# Designing a minibinder against a Uma2 family endonuclease

A phenylalanine on a helix, offering an aromatic ring among many charged and polar side chains, marked the binding site on this Uma2 family endonuclease from Bacteroidota.

Target sequence: MISQATAAARPFKTKKKRLTYEDYARLTPPDSGNYELHNGQIIHMPSPTPLHQDMVGELYSHMKAYAKANKLGKVYIAPLDTLFDQFNTFQPDVLFISKERLEIIGDKKIEAAPDLVVEVLSGGNTRKEMLHKKQTYETFGVREYWLIDLKKETVTQYLLQEGEFKSTRFSFDEETVSVALPGYKVCLKKVLD

Starting minibinder, 63 residues: MITVNEASFTDEELEELKEIFKKNKRFRYMNVRFVRKKDSPSEQGEQVFAFLKELLKEYRKKK

Modelled complex:
């Protein structure tokens, strides 16, 4: 735009009304597990790579077996919607819900923050998207959040302490010990073998 | 800690919110505190204001 006199009359795309969960549920196909709702914006998620799927699947199986054997709650794997508020619905790669909070499991979606969330970083995620997810997990009370970086072979463990995440980083060669899933520990390098 | 300005809600709304958070394990680890009578709320508190209003709306539908 060369003329300053016309800038005040132009419509802005900013401040557009955010899409709600109802909009997201209507606008995304019911058999499609490749969408999330981020601050009112529908985001298409890329398909997983085989390595991403290996990590998610092996970790899910390992966590689920532990939680079931110890009667601690339920473990789920993506795709599965988790609703945080009307503007934020994500599909965490793996999640755990303690037996005391099973009421949050709805017919079609998880209806509040899980106790533990695991995300395996993909090449398609932006820094902005990952920061937004971390902030949402923190705000709505995810007790423990694992961000797994397959390229760097690290786990960043966020633990919620008085409403704020405190982080510790581990390599895949180290044992990562969960707080939200009591007694659970895993060496991710061994889980991928 | 999310701090929310009490002045943004009526006394009835505050009591209803306290009841919702007391009874509902859905929000057990959501650390919300209702404080500050004359100062601005935290930025997190402003971000969750719409969520809290939605909770009140749902609570009142069950009456």

In the starting model, that ring, target F140, lay against the binder's M30 and F51. The binder loop carrying K25, R26 and Y29 met target R101, while the binder's M1 and N31 hydrogen-bonded to target E162.

Every structure and every verdict on binding came from a prediction, not a measurement. Each trial mutated the best design so far, called the incumbent.

## 1. Y29W

The binder's loop residue Y29 rested against target R101, G141 and R143. With tryptophan there, the design scored level with the incumbent, and tyrosine stayed. The indole kept the contacts with G141 and R143, left R101 and hydrogen-bonded to target D115, so gains and losses may have cancelled.

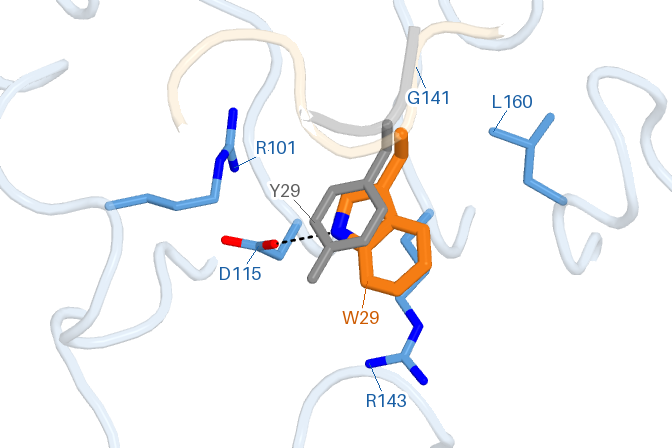
Y29W, with the old side chain gray, the new one orange, and target R101, D115, G141 and R143 blue. Each close-up shows one of several predicted models, with close polar atoms joined by dashes; the text follows the consensus of the predictions, so the two can differ.

## 2. M30K

Lysine replaced the loop methionine that leaned on target F140. The variant was a poorer predicted binder and was dropped. It could not be placed reliably on the target, plausibly because a charged group is costly to shield from water beside a hydrophobic ring.

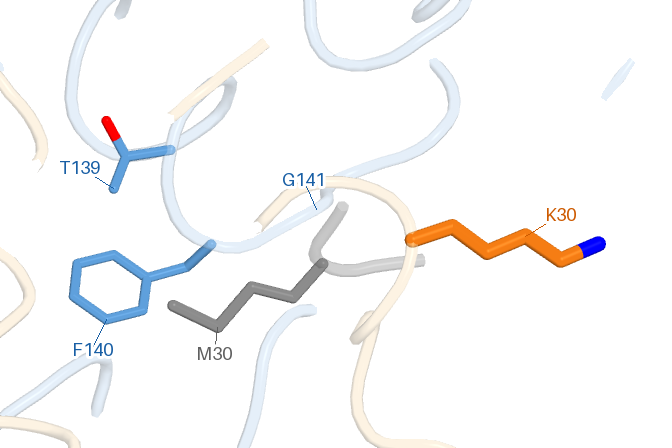
M30K laid onto the earlier design's pose, beside target T139, F140 and G141.

## 3. M1T, K25R, Y29T and E54H

The binder's M1 had made a backbone hydrogen bond with target E162, K25 and Y29 had met target R101, and E54 in the second helix had touched target Q86. Together the four mutations scored below the incumbent and were discarded. No dependable binding arrangement emerged, and the loss could not be assigned to any one change.

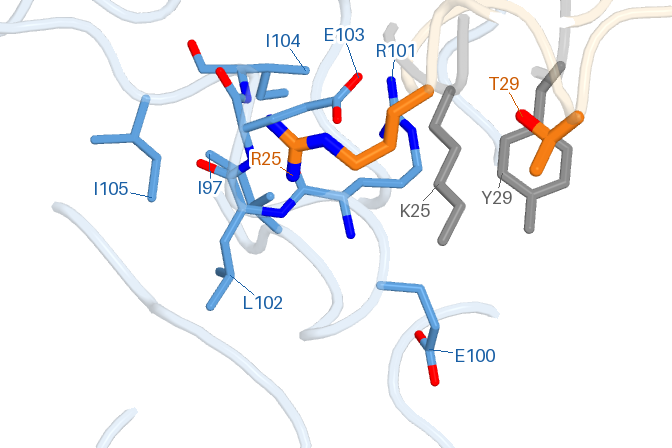
Y29T and K25R laid onto the earlier design's pose, near target E100, R101, E103 and I104.

## 4. S8K, R36N and V48I

The binder's S8 and R36 sat in loops without lasting target contact, and V48 in the second helix grazed target T139. The modelled interface improved, making this variant the incumbent. K8 and N36 still had no regular partners, and I48 still only grazed T139, so the contacts did not explain the gain.

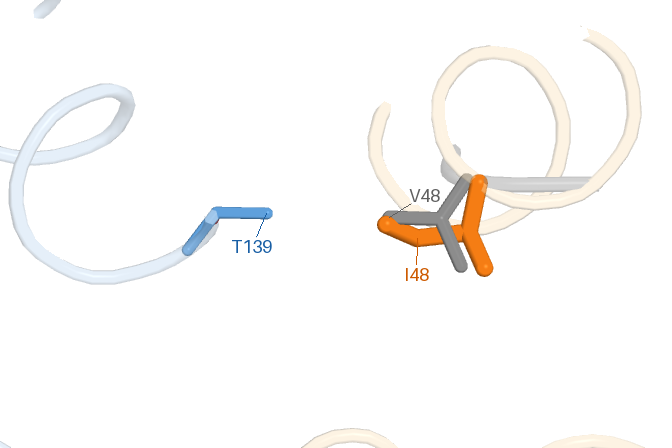
V48I beside target T139.

## 5. R26K, E46H and Q47R

In the binder loop, R26 had touched target I104 and hydrogen-bonded to target R101 and the backbone of E111. In the second helix, E46 had no regular partner, while Q47 brushed target D85, N88 and T139. The combination scored far below the incumbent and was rejected, with no trustworthy placement on the target. Losing arginine's broad hydrogen-bonding group may have contributed, but so might either helix mutation.

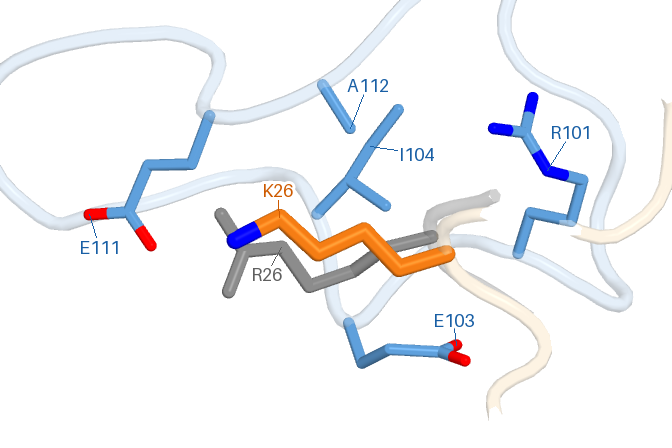
R26K among target R101, E103, I104, E111 and A112.

## 6. R26S, E46Q and E54D

Serine now replaced the arginine that reached target R101, I104 and E111. Two glutamates in the binder's second helix also changed: the unpartnered E46, and E54, which skimmed target Q86. This was a much poorer predicted binder, and the incumbent stood. Its position on the target was uncertain. Serine was probably too short to cover the surface arginine had, although its effect was not isolated.

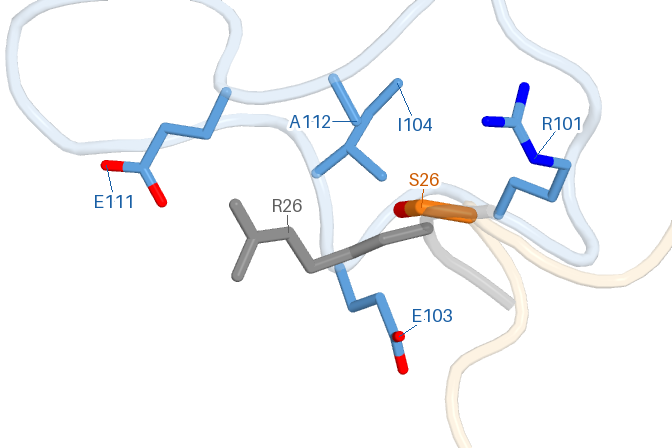
R26S laid onto the earlier design's pose, with target R101, I104, E111 and A112.

## 7. N31K

The binder's loop residue N31 lay against target E162 and G163 and hydrogen-bonded to the E162 backbone. Lysine was expected to help, and it was carried forward. It kept both neighbors and exchanged the hydrogen bond for a salt bridge with E162, suggesting that complementary charge suited this acidic spot. Elsewhere, binder R28 met target R101, and binder Q47 hydrogen-bonded to target D85.

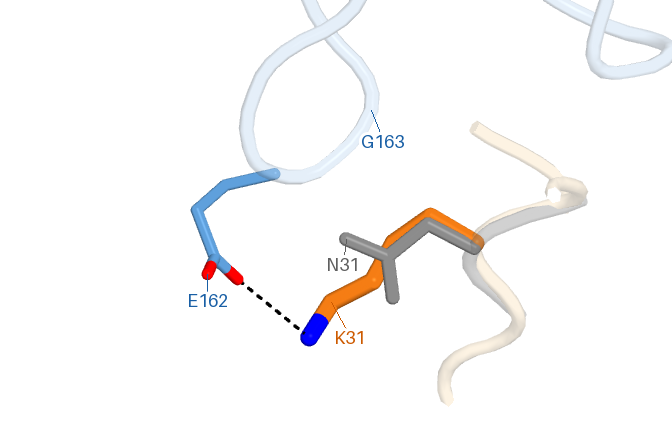
N31K next to target E162 and G163.

## 8. N24D, M30A, G45A and Q47S

In the binder loop, N24 lightly touched target E103 and M30 rested on target F140. In the second helix, G45 had no lasting contact and Q47 hydrogen-bonded to target D85. The modelled interface improved greatly, and all four mutations entered the incumbent.

Binder S47 now hydrogen-bonded to target R18, binder E43 did so with target N39, and binder K25 settled against target E103. A30 only skimmed the F140 patch, and D24 brought a like charge near E103. The new helix contacts may have outweighed these apparent costs, but no single mutation could be credited.

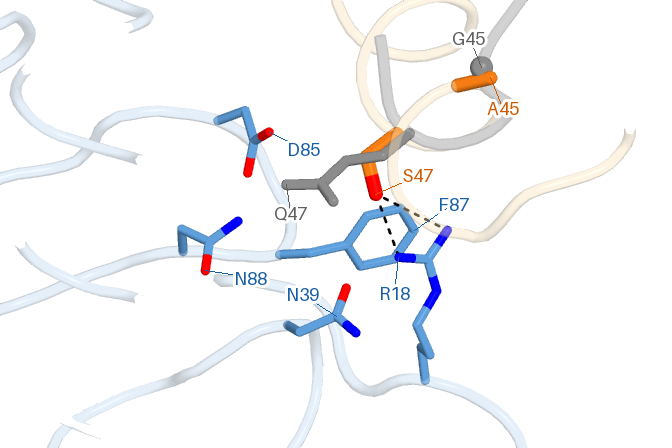
Q47S and G45A with target R18, N39, D85, F87 and N88.

## 9. V4I, K8G and E12K

These binder positions, in the first strand, a loop and the first helix respectively, made no persistent target contact. The variant scored below the incumbent and was set aside. The new residues also lacked partners, and binder E43 even gained a salt bridge with target R18, so the contacts left the decline unexplained.

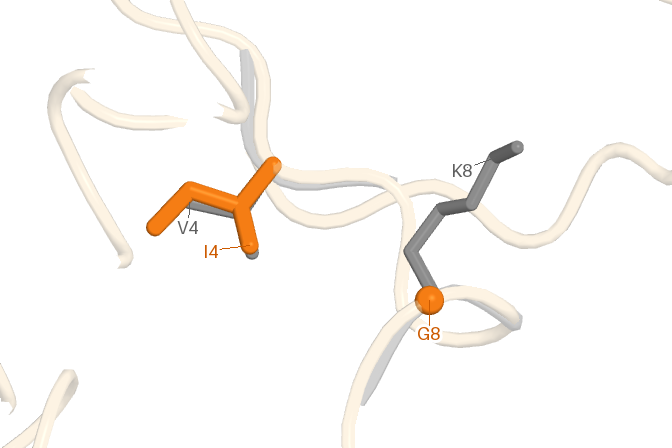
V4I and K8G, with no target residue close enough to be drawn.

## 10. R26K

This time the binder's R26 changed alone. Its backbone had hydrogen-bonded to target R101, and it had rested against target A112. Lysine was expected to hurt, so arginine remained. Both contacts survived and thus offered no explanation. Since the charge also survived, the shape or reach of the guanidinium group may have mattered.

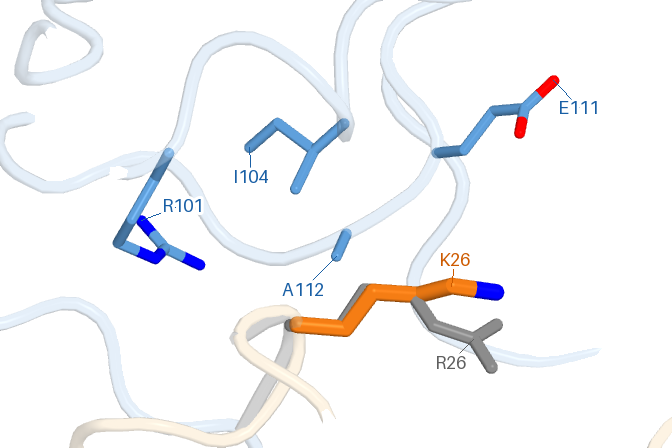
R26K beside target R101, I104, E111 and A112.

## 11. Q44L

Q44, in the binder's second helix, made only glancing contact with target T139. With leucine the modelled interface deteriorated, and glutamine was retained. L44 found no consistent partner, so the mutation perhaps exposed a hydrophobic side chain with nothing to bury it against.

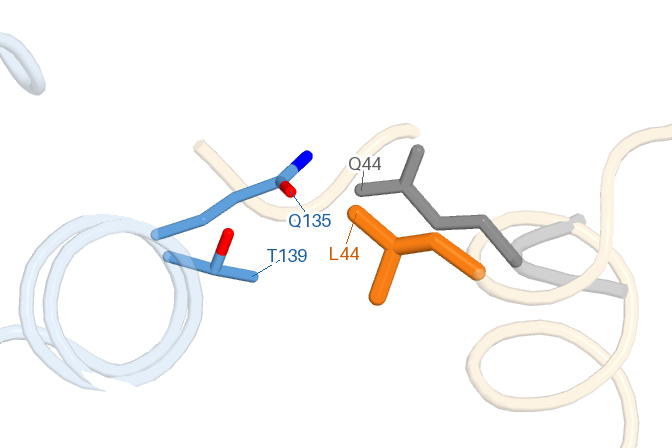
Q44L near target Q135 and T139.

## 12. A30V

The binder's small loop residue A30 just reached target T139, F140 and G141. Valine left predicted binding essentially unchanged and was not adopted. It sat more fully against F140, but binder I2 lost its contact with T139, possibly offsetting the gain. Taken with the lysine trial, this suggested that nonpolar character mattered more here than exact size.

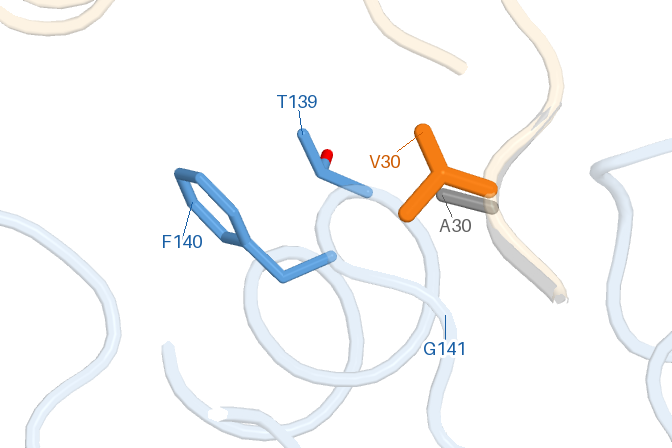
A30V beside target T139, F140 and G141.

## 13. K25H

In the binder loop, K25 hydrogen-bonded to the backbone of target E100, used its own backbone to hold target R101, and lay along target E103. Histidine made a poorer predicted binder and was not kept. It preserved those contacts and even added a hydrogen bond to E103. One possible reason for the decline was that a mostly neutral ring complemented the two glutamates less well than a positive lysine.

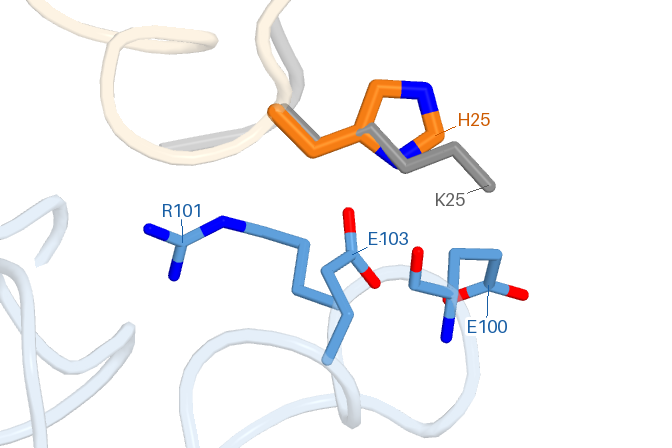
K25H with target E100, R101 and E103.

## 14. A50Y

A50, on the binder's second helix, had only brushed target Q86. The tyrosine variant scored above the incumbent and replaced it. Its ring lay against target F87, probably burying aromatic surface that alanine could not reach. Along the same helix, binder E46 gained a salt bridge with target R18, and binder I48 came to rest on target F140.

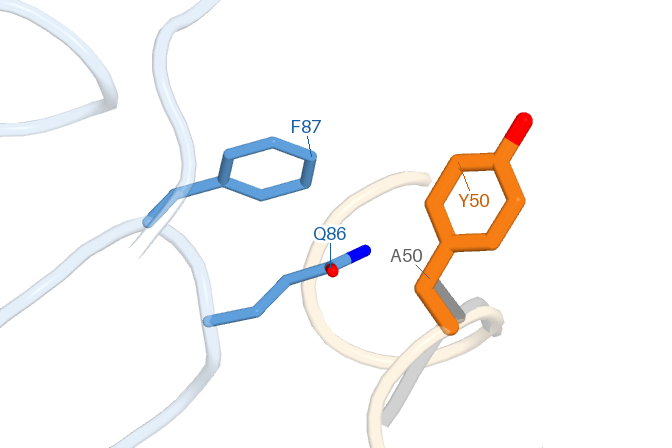
A50Y beside target Q86 and F87.

## 15. I2V, R28Q, K31Y and E43L

All four binder residues had target partners. I2 in the first strand touched T139, and in the loop R28 touched R101 while K31 paired with E162. E43 in the second helix hydrogen-bonded to R18 and N39. Predicted binding fell sharply, and the incumbent held. The variant had no convincing placement on the target. Removing three charged interface side chains was a plausible cause, though the individual effects could not be separated.

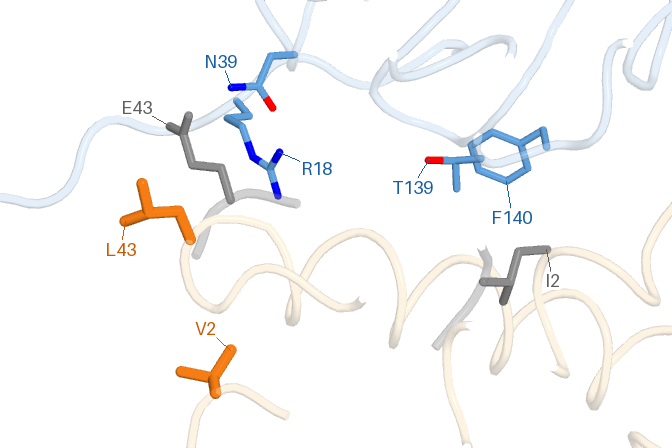
E43L and I2V laid onto the earlier design's pose, with target R18, N39, T139 and F140.

## 16. K8G, Q44K, S47Q and L52A

In the binder's second helix, Q44 now grazed target Q135 and S47 hydrogen-bonded to target R18. Neither L52 in that helix nor the loop residue K8 had a regular target partner. The modelled interface deteriorated badly, and the variant was rejected.

The binder shifted on the target. Its K44 formed a salt bridge with target E138, and its Q47 met target T139 and F140. However, binder K25 and R26 lost their backbone hydrogen bonds to target R101, and binder I2 left T139. The new contacts, which included further salt bridges, apparently could not make up for the original arrangement.

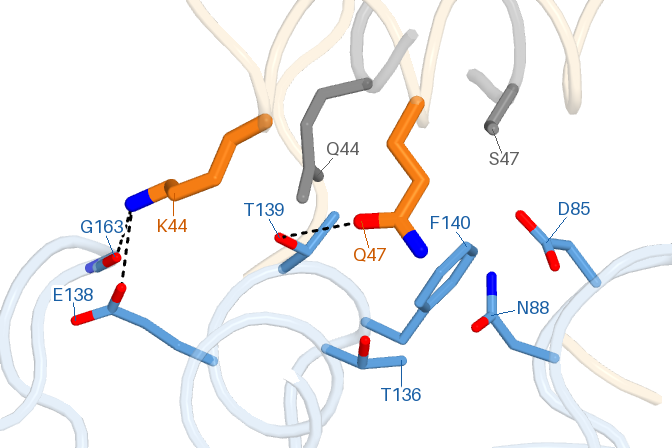
S47Q and Q44K with target D85, E138, T139, F140 and G163.

## The final design and what the target favored

The best design came from trial 14 and was a far better predicted binder than the start. It carried S8K, N24D, M30A, N31K, R36N, G45A, Q47S, V48I and A50Y.

Final sequence: MITVNEAKFTDEELEELKEIFKKDKRFRYAKVRFVNKKDSPSEQAESIFYFLKELLKEYRKKK

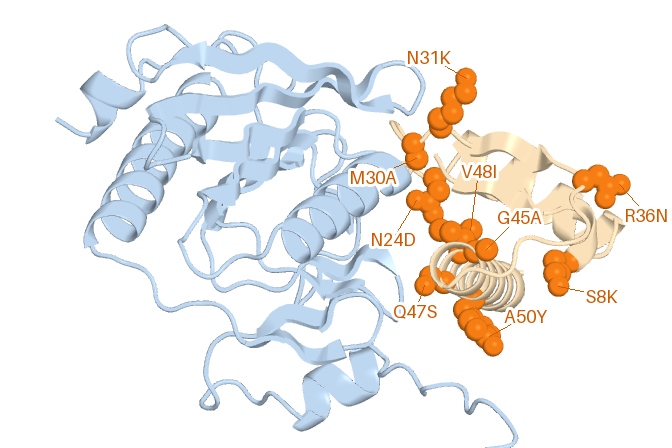
The whole final complex, with the target pale blue, the binder pale orange, and side chains that differ from the start as orange spheres.

The predictions favored a binder whose second helix covered the target's aromatic residues, with the hydrophobic I48 and F51 on F140 and the ring of Y50 on F87. On the same helix, the acidic E43 and E46 and the small, polar S47 engaged target R18, although none of these three was tested alone.

In the binder loop, the predictions favored lysine at 25 and arginine at 26, both with backbones bonded to target R101, and lysine at 31 opposite target E162. Position 29 accepted tyrosine or tryptophan, and position 30 accepted alanine or valine.

The changes to avoid, by these predictions, were lysine at binder position 26 or 30, histidine at 25, leucine at 44, and combinations that stripped several charged contacts or broke the loop's backbone hydrogen bonds with target R101.